# A minibinder against Aeromonas glutamyl-tRNA amidotransferase

Target, glutamyl-tRNA amidotransferase from Aeromonas: MTELSLLARIKADLLTARKARQANVVSVLNPLVAEASAPGFNDGKRESTDAEVVKVINGFISGIDLCIEKSGGKANESQEFELSLLKQYLPELMPHEELNGIIDGIISKGGYSKISDMKSIMSDLSVHAGRFDGKAAGELVKKKLLGNK

Starting binder: MEEELKESIDRLYKRALKLIYKYRHNPEFNEAAKFFLKASKELMGDPDMDLEMIYKILDRYLRRLEYKAIEIEAQ

Computed backbone of the complex, before any changes:
Amino acid sequence: MTELSLLARIKADLLTARKARQANVVSVLNPLVAEASAPGFNDGKRESTDAEVVKVINGFISGIDLCIEKSGGKANESQEFELSLLKQYLPELMPHEELNGIIDGIISKGGYSKISDMKSIMSDLSVHAGRFDGKAAGELVKKKLLGNK
Amino acid sequence: MEEELKESIDRLYKRALKLIYKYRHNPEFNEAAKFFLKASKELMGDPDMDLEMIYKILDRYLRRLEYKAIEIEAQ
């Protein structure tokens, strides 16, 4: 296992930014590492999981979005930089067209045609877990199965 | 210049303490406050930090407290 955890990647980026004297990056990543480390630390002093870190990142983004909303809805340059930096750590979802094509391929290859096939389709789709919104994918699958009738 | 930065850091700290007192009975806010207080202690002891870097980092932590306060008031 040689994959870095999300938290380990953020910590490495913080160290790099400190060495490069990138104050704007350090100011964002320092509090992010502090808060993202807490879930695992508070639960037996383990490393926080990627899911726990993503939740913290989304909390940061939500707070910035709320501040923008209360300020008239236009982000300033500092807020745009912070949002852009934070979002780079979020899992990248595949484009709608890619997901659509994958689902079509699964349905065609498996010969699926009925709502009762949903479990099998979602099982086949699970090889792409983390790259799609499961609720959105389920609705898309339903539409394809019902629309073919 | 240096003296102005020290005064700015002091003002940040005092603003944070006002928020900490105001929301002292809110557990979610208190958790955020711990991060600010821990950061202020650690940064002042870090040999790699100058006052401008400390100011920018603490200002960001203060913003986190302010965001939490706004979130609480919106509930």

All structures and binding outcomes here were computed by a predictive model, and none was measured experimentally.

## The middle of binder helix 3

Round 1 substituted R to L at position 64, and the variant was expected to be a much weaker binder. R64 had formed a salt bridge with target E35 and rested against target F60. Leucine cannot pair with a carboxylate, which may be why the complex could no longer be modelled reliably.

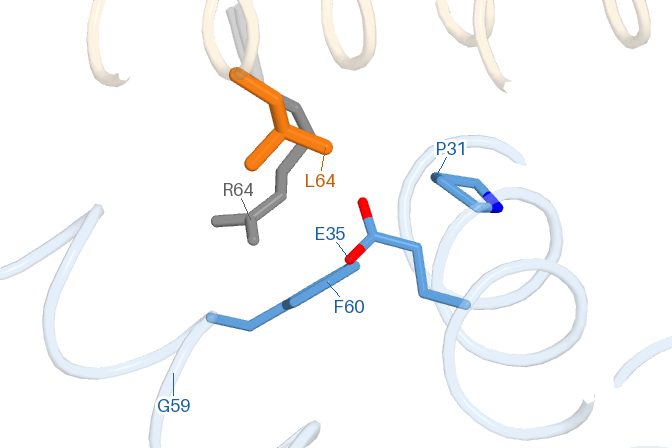
R to L at position 64 near target P31, E35, G59 and F60, with the old side chain gray, the new one orange and target residues blue. Only one of the repeated predictions is pictured each time, with dashes for its possible hydrogen bonds; some don't hold up in repeat predictions, and the text doesn't count them.

Round 2, R to E at position 60, gave a far weaker predicted binder than the parent sequence. R60 had lain against target S27 and P31 and paired with target E82. The variant had no dependable placement, possibly because glutamate brought a negative charge toward E82.

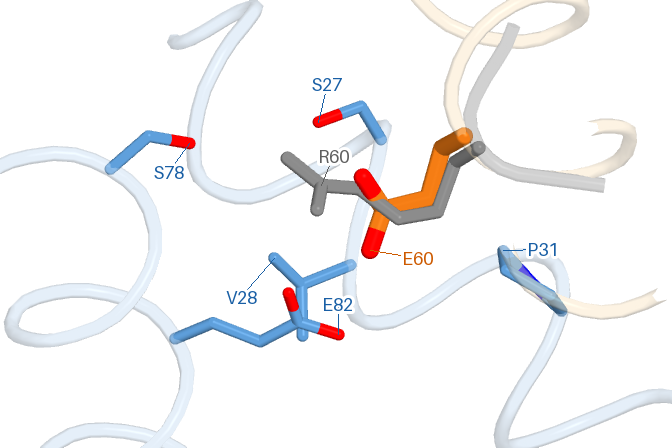
R to E at position 60, overlaid on the earlier design's pose, with target S27, V28, P31, S78 and E82.

With Y to F at position 61 in round 3, a weaker binder was expected. Y61 had hydrogen-bonded to target N30, including its backbone. Phenylalanine touched target P31 and A34 but lost those bonds, suggesting that the hydroxyl mattered.

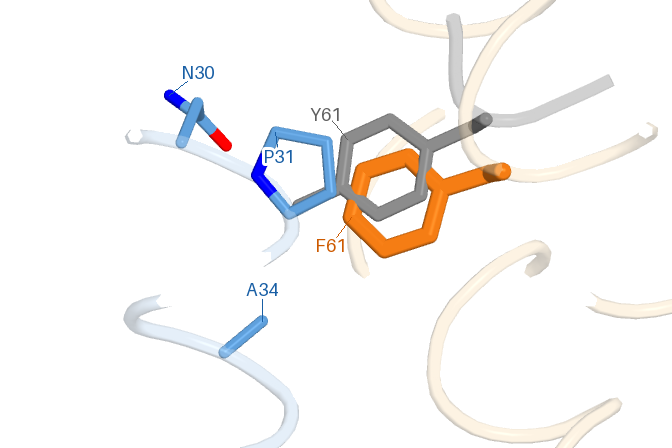
Y to F at position 61, with target N30, P31 and A34.

Round 4 tried R to S at position 60, yielding what was expected to be a stronger binder. Serine gave up arginine's contacts with target P31 and E82 but hydrogen-bonded to the backbone of target S27, while binder R63 took over the E82 salt bridge. A small residue may have fitted better here, with a neighbour supplying the charge. This became the parent sequence.

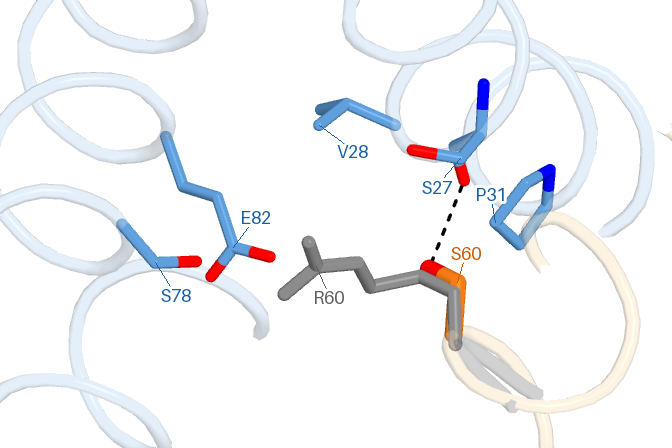
R to S at position 60, with target S27, V28, P31, S78 and E82.

In round 5, I to T at position 57 produced a stronger predicted binder and was also carried forward. Isoleucine had touched target V26 and N30, whereas threonine sat against S27 and N30. Its smaller, more polar side chain plausibly suited those polar neighbours, although no new hydrogen bond appeared.

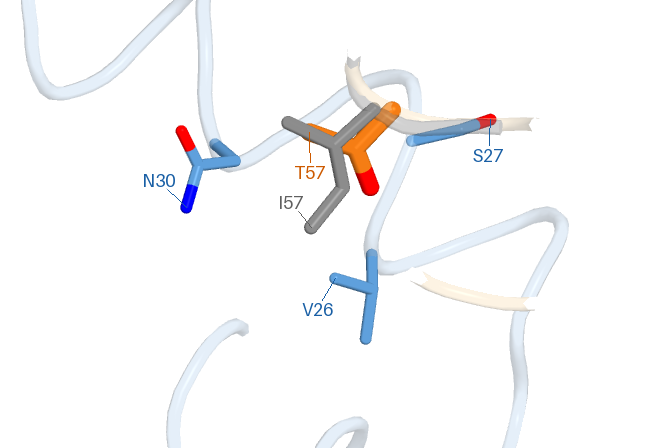
I to T at position 57, with target V26, S27 and N30.

## The flanks of helix 3 and the preceding loop

The round 6 variant, Y to E at position 67, was expected to be a much weaker binder. The tyrosine had covered target G63, I64 and C67. Glutamate lost I64, and binder Y61 lost its backbone hydrogen bond to target N30. A charge probably suited this largely nonpolar patch poorly, and a salt bridge gained between binder R64 and target E35 did not compensate.

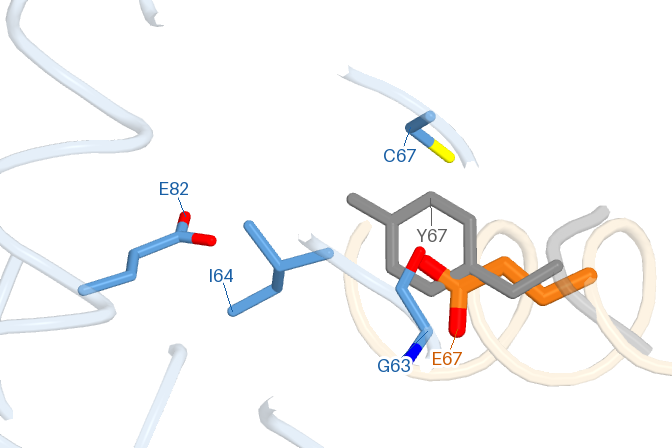
Y to E at position 67, with target G63, I64, C67 and E82.

A far weaker binder was predicted for K to A at position 56 in round 7. Alanine still touched target A23 but lacked lysine's hydrogen bond to target N24. Binder Y61 also lost its bond to the target N30 backbone, and binder F35 left target A38, so the long polar side chain may have helped to position the wider interface.

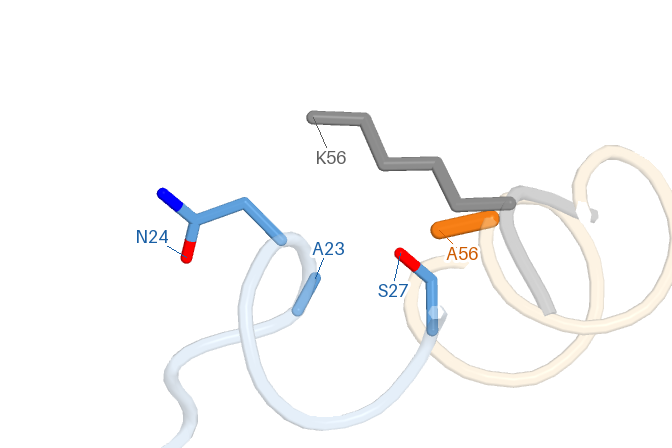
K to A at position 56, with target A23, N24 and S27.

Round 8 introduced M to F at position 49, and the variant was expected to bind about as well as the parent sequence. Both hydrophobic side chains lay against target R18 and V26, though binder D48 lost its backbone hydrogen bond to target R21. The ring offered no evident advantage, and methionine stayed.

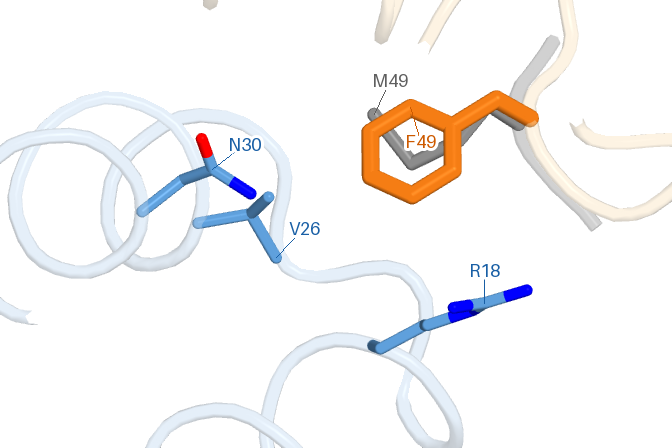
M to F at position 49, with target R18, V26 and N30.

## Around target E82 and R18

S to G at position 60, in round 9, left the predicted binding essentially unchanged. Glycine only grazed target S27 and P31 and lost serine's hydrogen bond, while binder Y67 gained one to target E82. Serine was retained, but its advantage over arginine now seemed more a matter of size than of its hydroxyl.

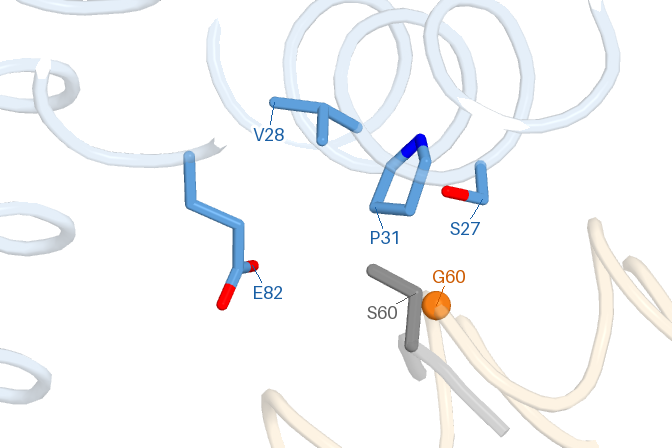
S to G at position 60, with target S27, V28, P31 and E82.

Round 10 made R to Q at position 63, a variant expected to be a weaker binder. Neutral glutamine scarcely reached target E82, with which arginine had paired. Binder R64, which also paired with E82 in the parent sequence, lost that salt bridge too, pointing to a need for positive charge here.

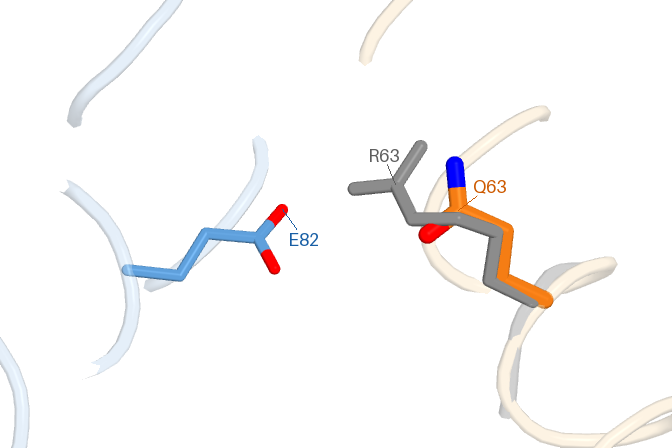
R to Q at position 63, with target E82.

For round 11, R to V at position 64 resulted in a weaker predicted binder. Valine kept the contact with target F60 but not the salt bridge to target E82, despite a new hydrogen bond between binder E31 and target N42. As with leucine in the starting design, a nonpolar residue apparently could not replace the charged one.

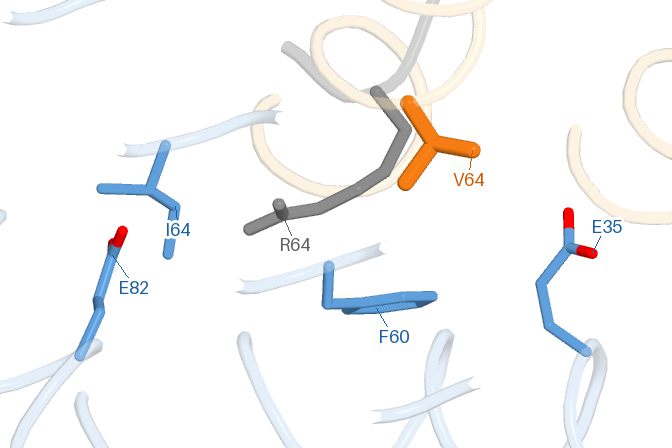
R to V at position 64, with target E35, F60, I64 and E82.

When round 12 substituted D to N at position 46, a much weaker binder was expected. This loop aspartate had formed a salt bridge with target R18. Asparagine has nearly the same shape, yet no trustworthy complex emerged, suggesting that the negative charge itself was needed.

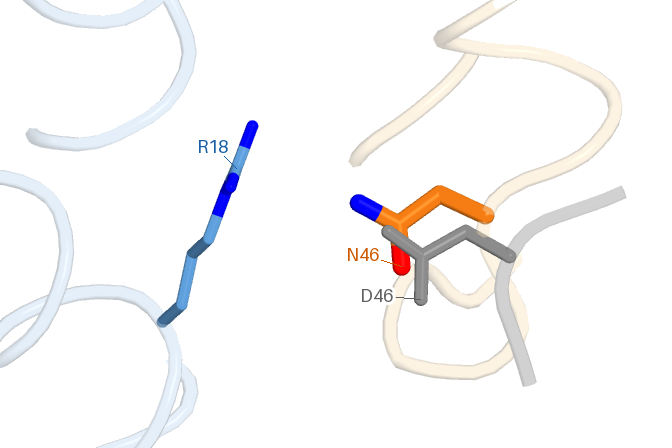
D to N at position 46, with target R18.

## Along the target surface from R21 to A34

Round 13 tested Y to V at position 61 and returned a far weaker predicted binder. Tyrosine had spanned target N30, P31 and A34, whereas valine reached only P31 and lost the hydrogen bonds to N30. Binder R64 also switched from target E82 to E35. The larger setback than with phenylalanine implied that the ring contributed as well as the hydroxyl.

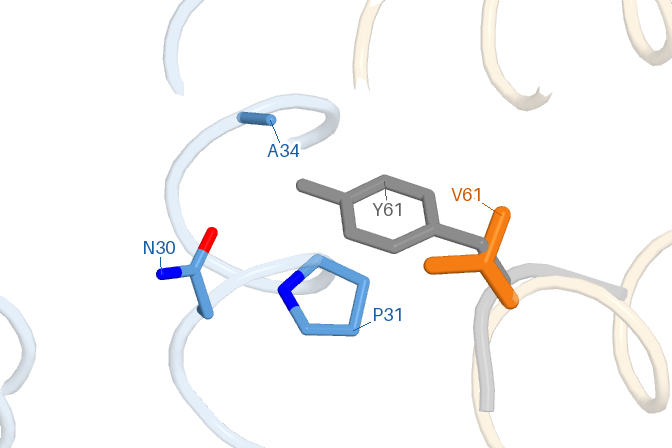
Y to V at position 61, with target N30, P31 and A34.

M to E at position 53 was expected to make a weaker binder in round 14. Methionine had nestled among target R18, R21, A23 and V26. Glutamate formed a salt bridge with R21 but left the others, and binder D48 lost its pairing with R18. Broad hydrophobic contact seemed more valuable here than the new charge pair.

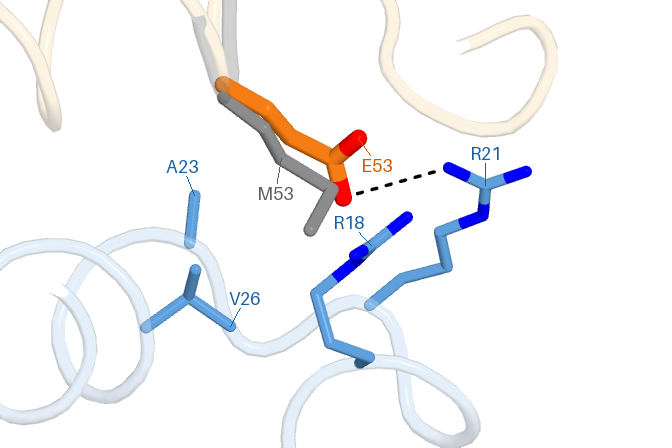
M to E at position 53, with target R18, R21, A23 and V26.

In round 15, Y to G at position 61 left a design expected to be a much weaker binder, with no reliable arrangement on the target. Glycine offered nothing in place of tyrosine's hydrogen bonds to target N30 or its ring against P31 and A34, and it may also have loosened the helix.

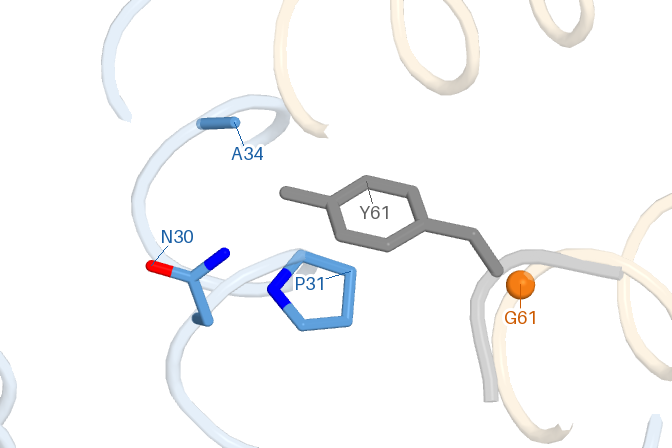
Y to G at position 61, with target N30, P31 and A34.

## The C-terminal half of helix 3

Round 16, E to Y at position 71, was expected to give neither a stronger nor a weaker binder. Glutamate had only brushed target G63 and L66, while tyrosine settled against L66. Added contact at this edge apparently counted for little, and the substitution was not kept.

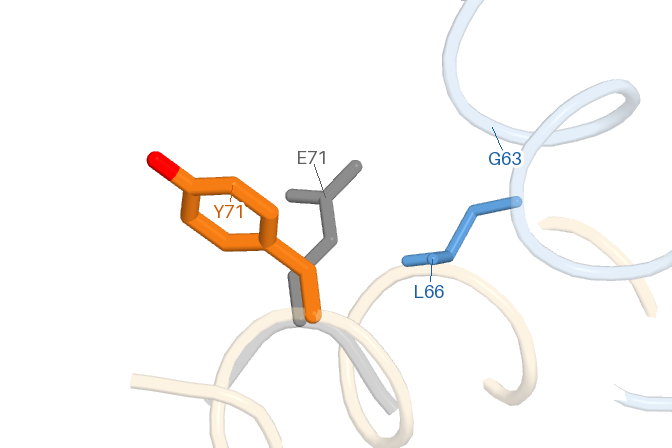
E to Y at position 71, with target G63 and L66.

With R to L at position 63, round 17 yielded a far weaker predicted binder. Leucine could not reproduce arginine's salt bridge to target E82, and the binder's placement became uncertain. Together with the milder loss for glutamine, this suggested that the site preferred positive charge and tolerated a nonpolar residue least.

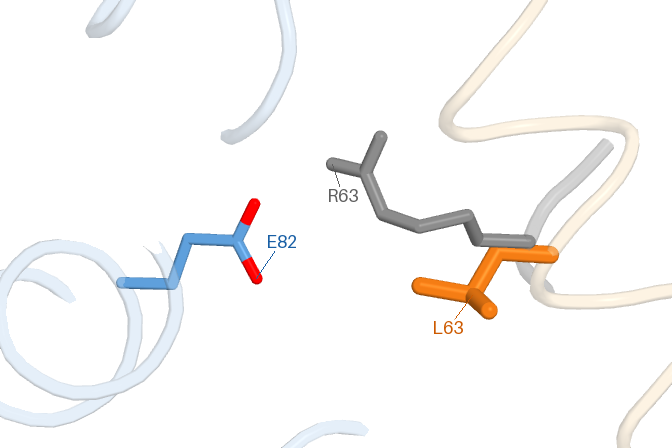
R to L at position 63, with target E82.

## What the target favors

The best design came from round 5 and carried R to S at position 60 and I to T at position 57. Its interface was modelled confidently, and it was expected to be a much stronger binder than the starting design.

Final binder: MEEELKESIDRLYKRALKLIYKYRHNPEFNEAAKFFLKASKELMGDPDMDLEMIYKTLDSYLRRLEYKAIEIEAQ

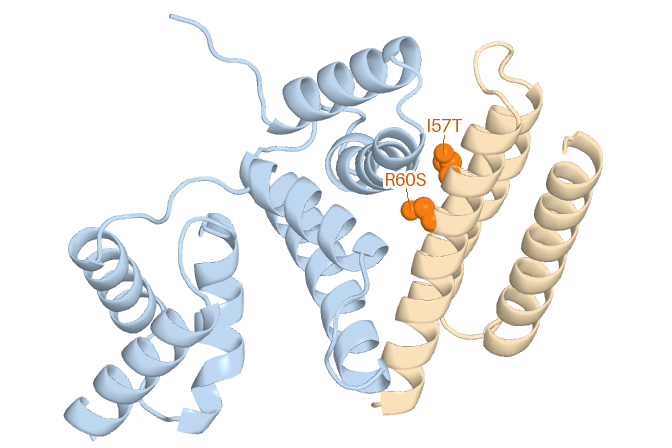
The whole final complex, with the target pale blue, the binder pale orange and side chains differing from the start as orange spheres.

The predictions favored complementary charges in separate regions: binder D46 against target R18, and binder R63 and R64 against target E82. Between them, they favored tyrosine at binder position 61, with its hydroxyl at target N30 and its ring against P31 and A34, and lysine at 56 reaching target N24. Near target S27, smaller residues did better: threonine at 57 and serine or glycine at 60.

Hydrophobic coverage was favored from binder M53 near target A23 and V26, and from Y67 over target G63, I64 and C67. Binder positions 49 and 71 accepted aromatic residues without benefit. The predictions argued against neutralizing 46, 63 or 64, trimming 56 or 61, and placing glutamate at 53, 60 or 67.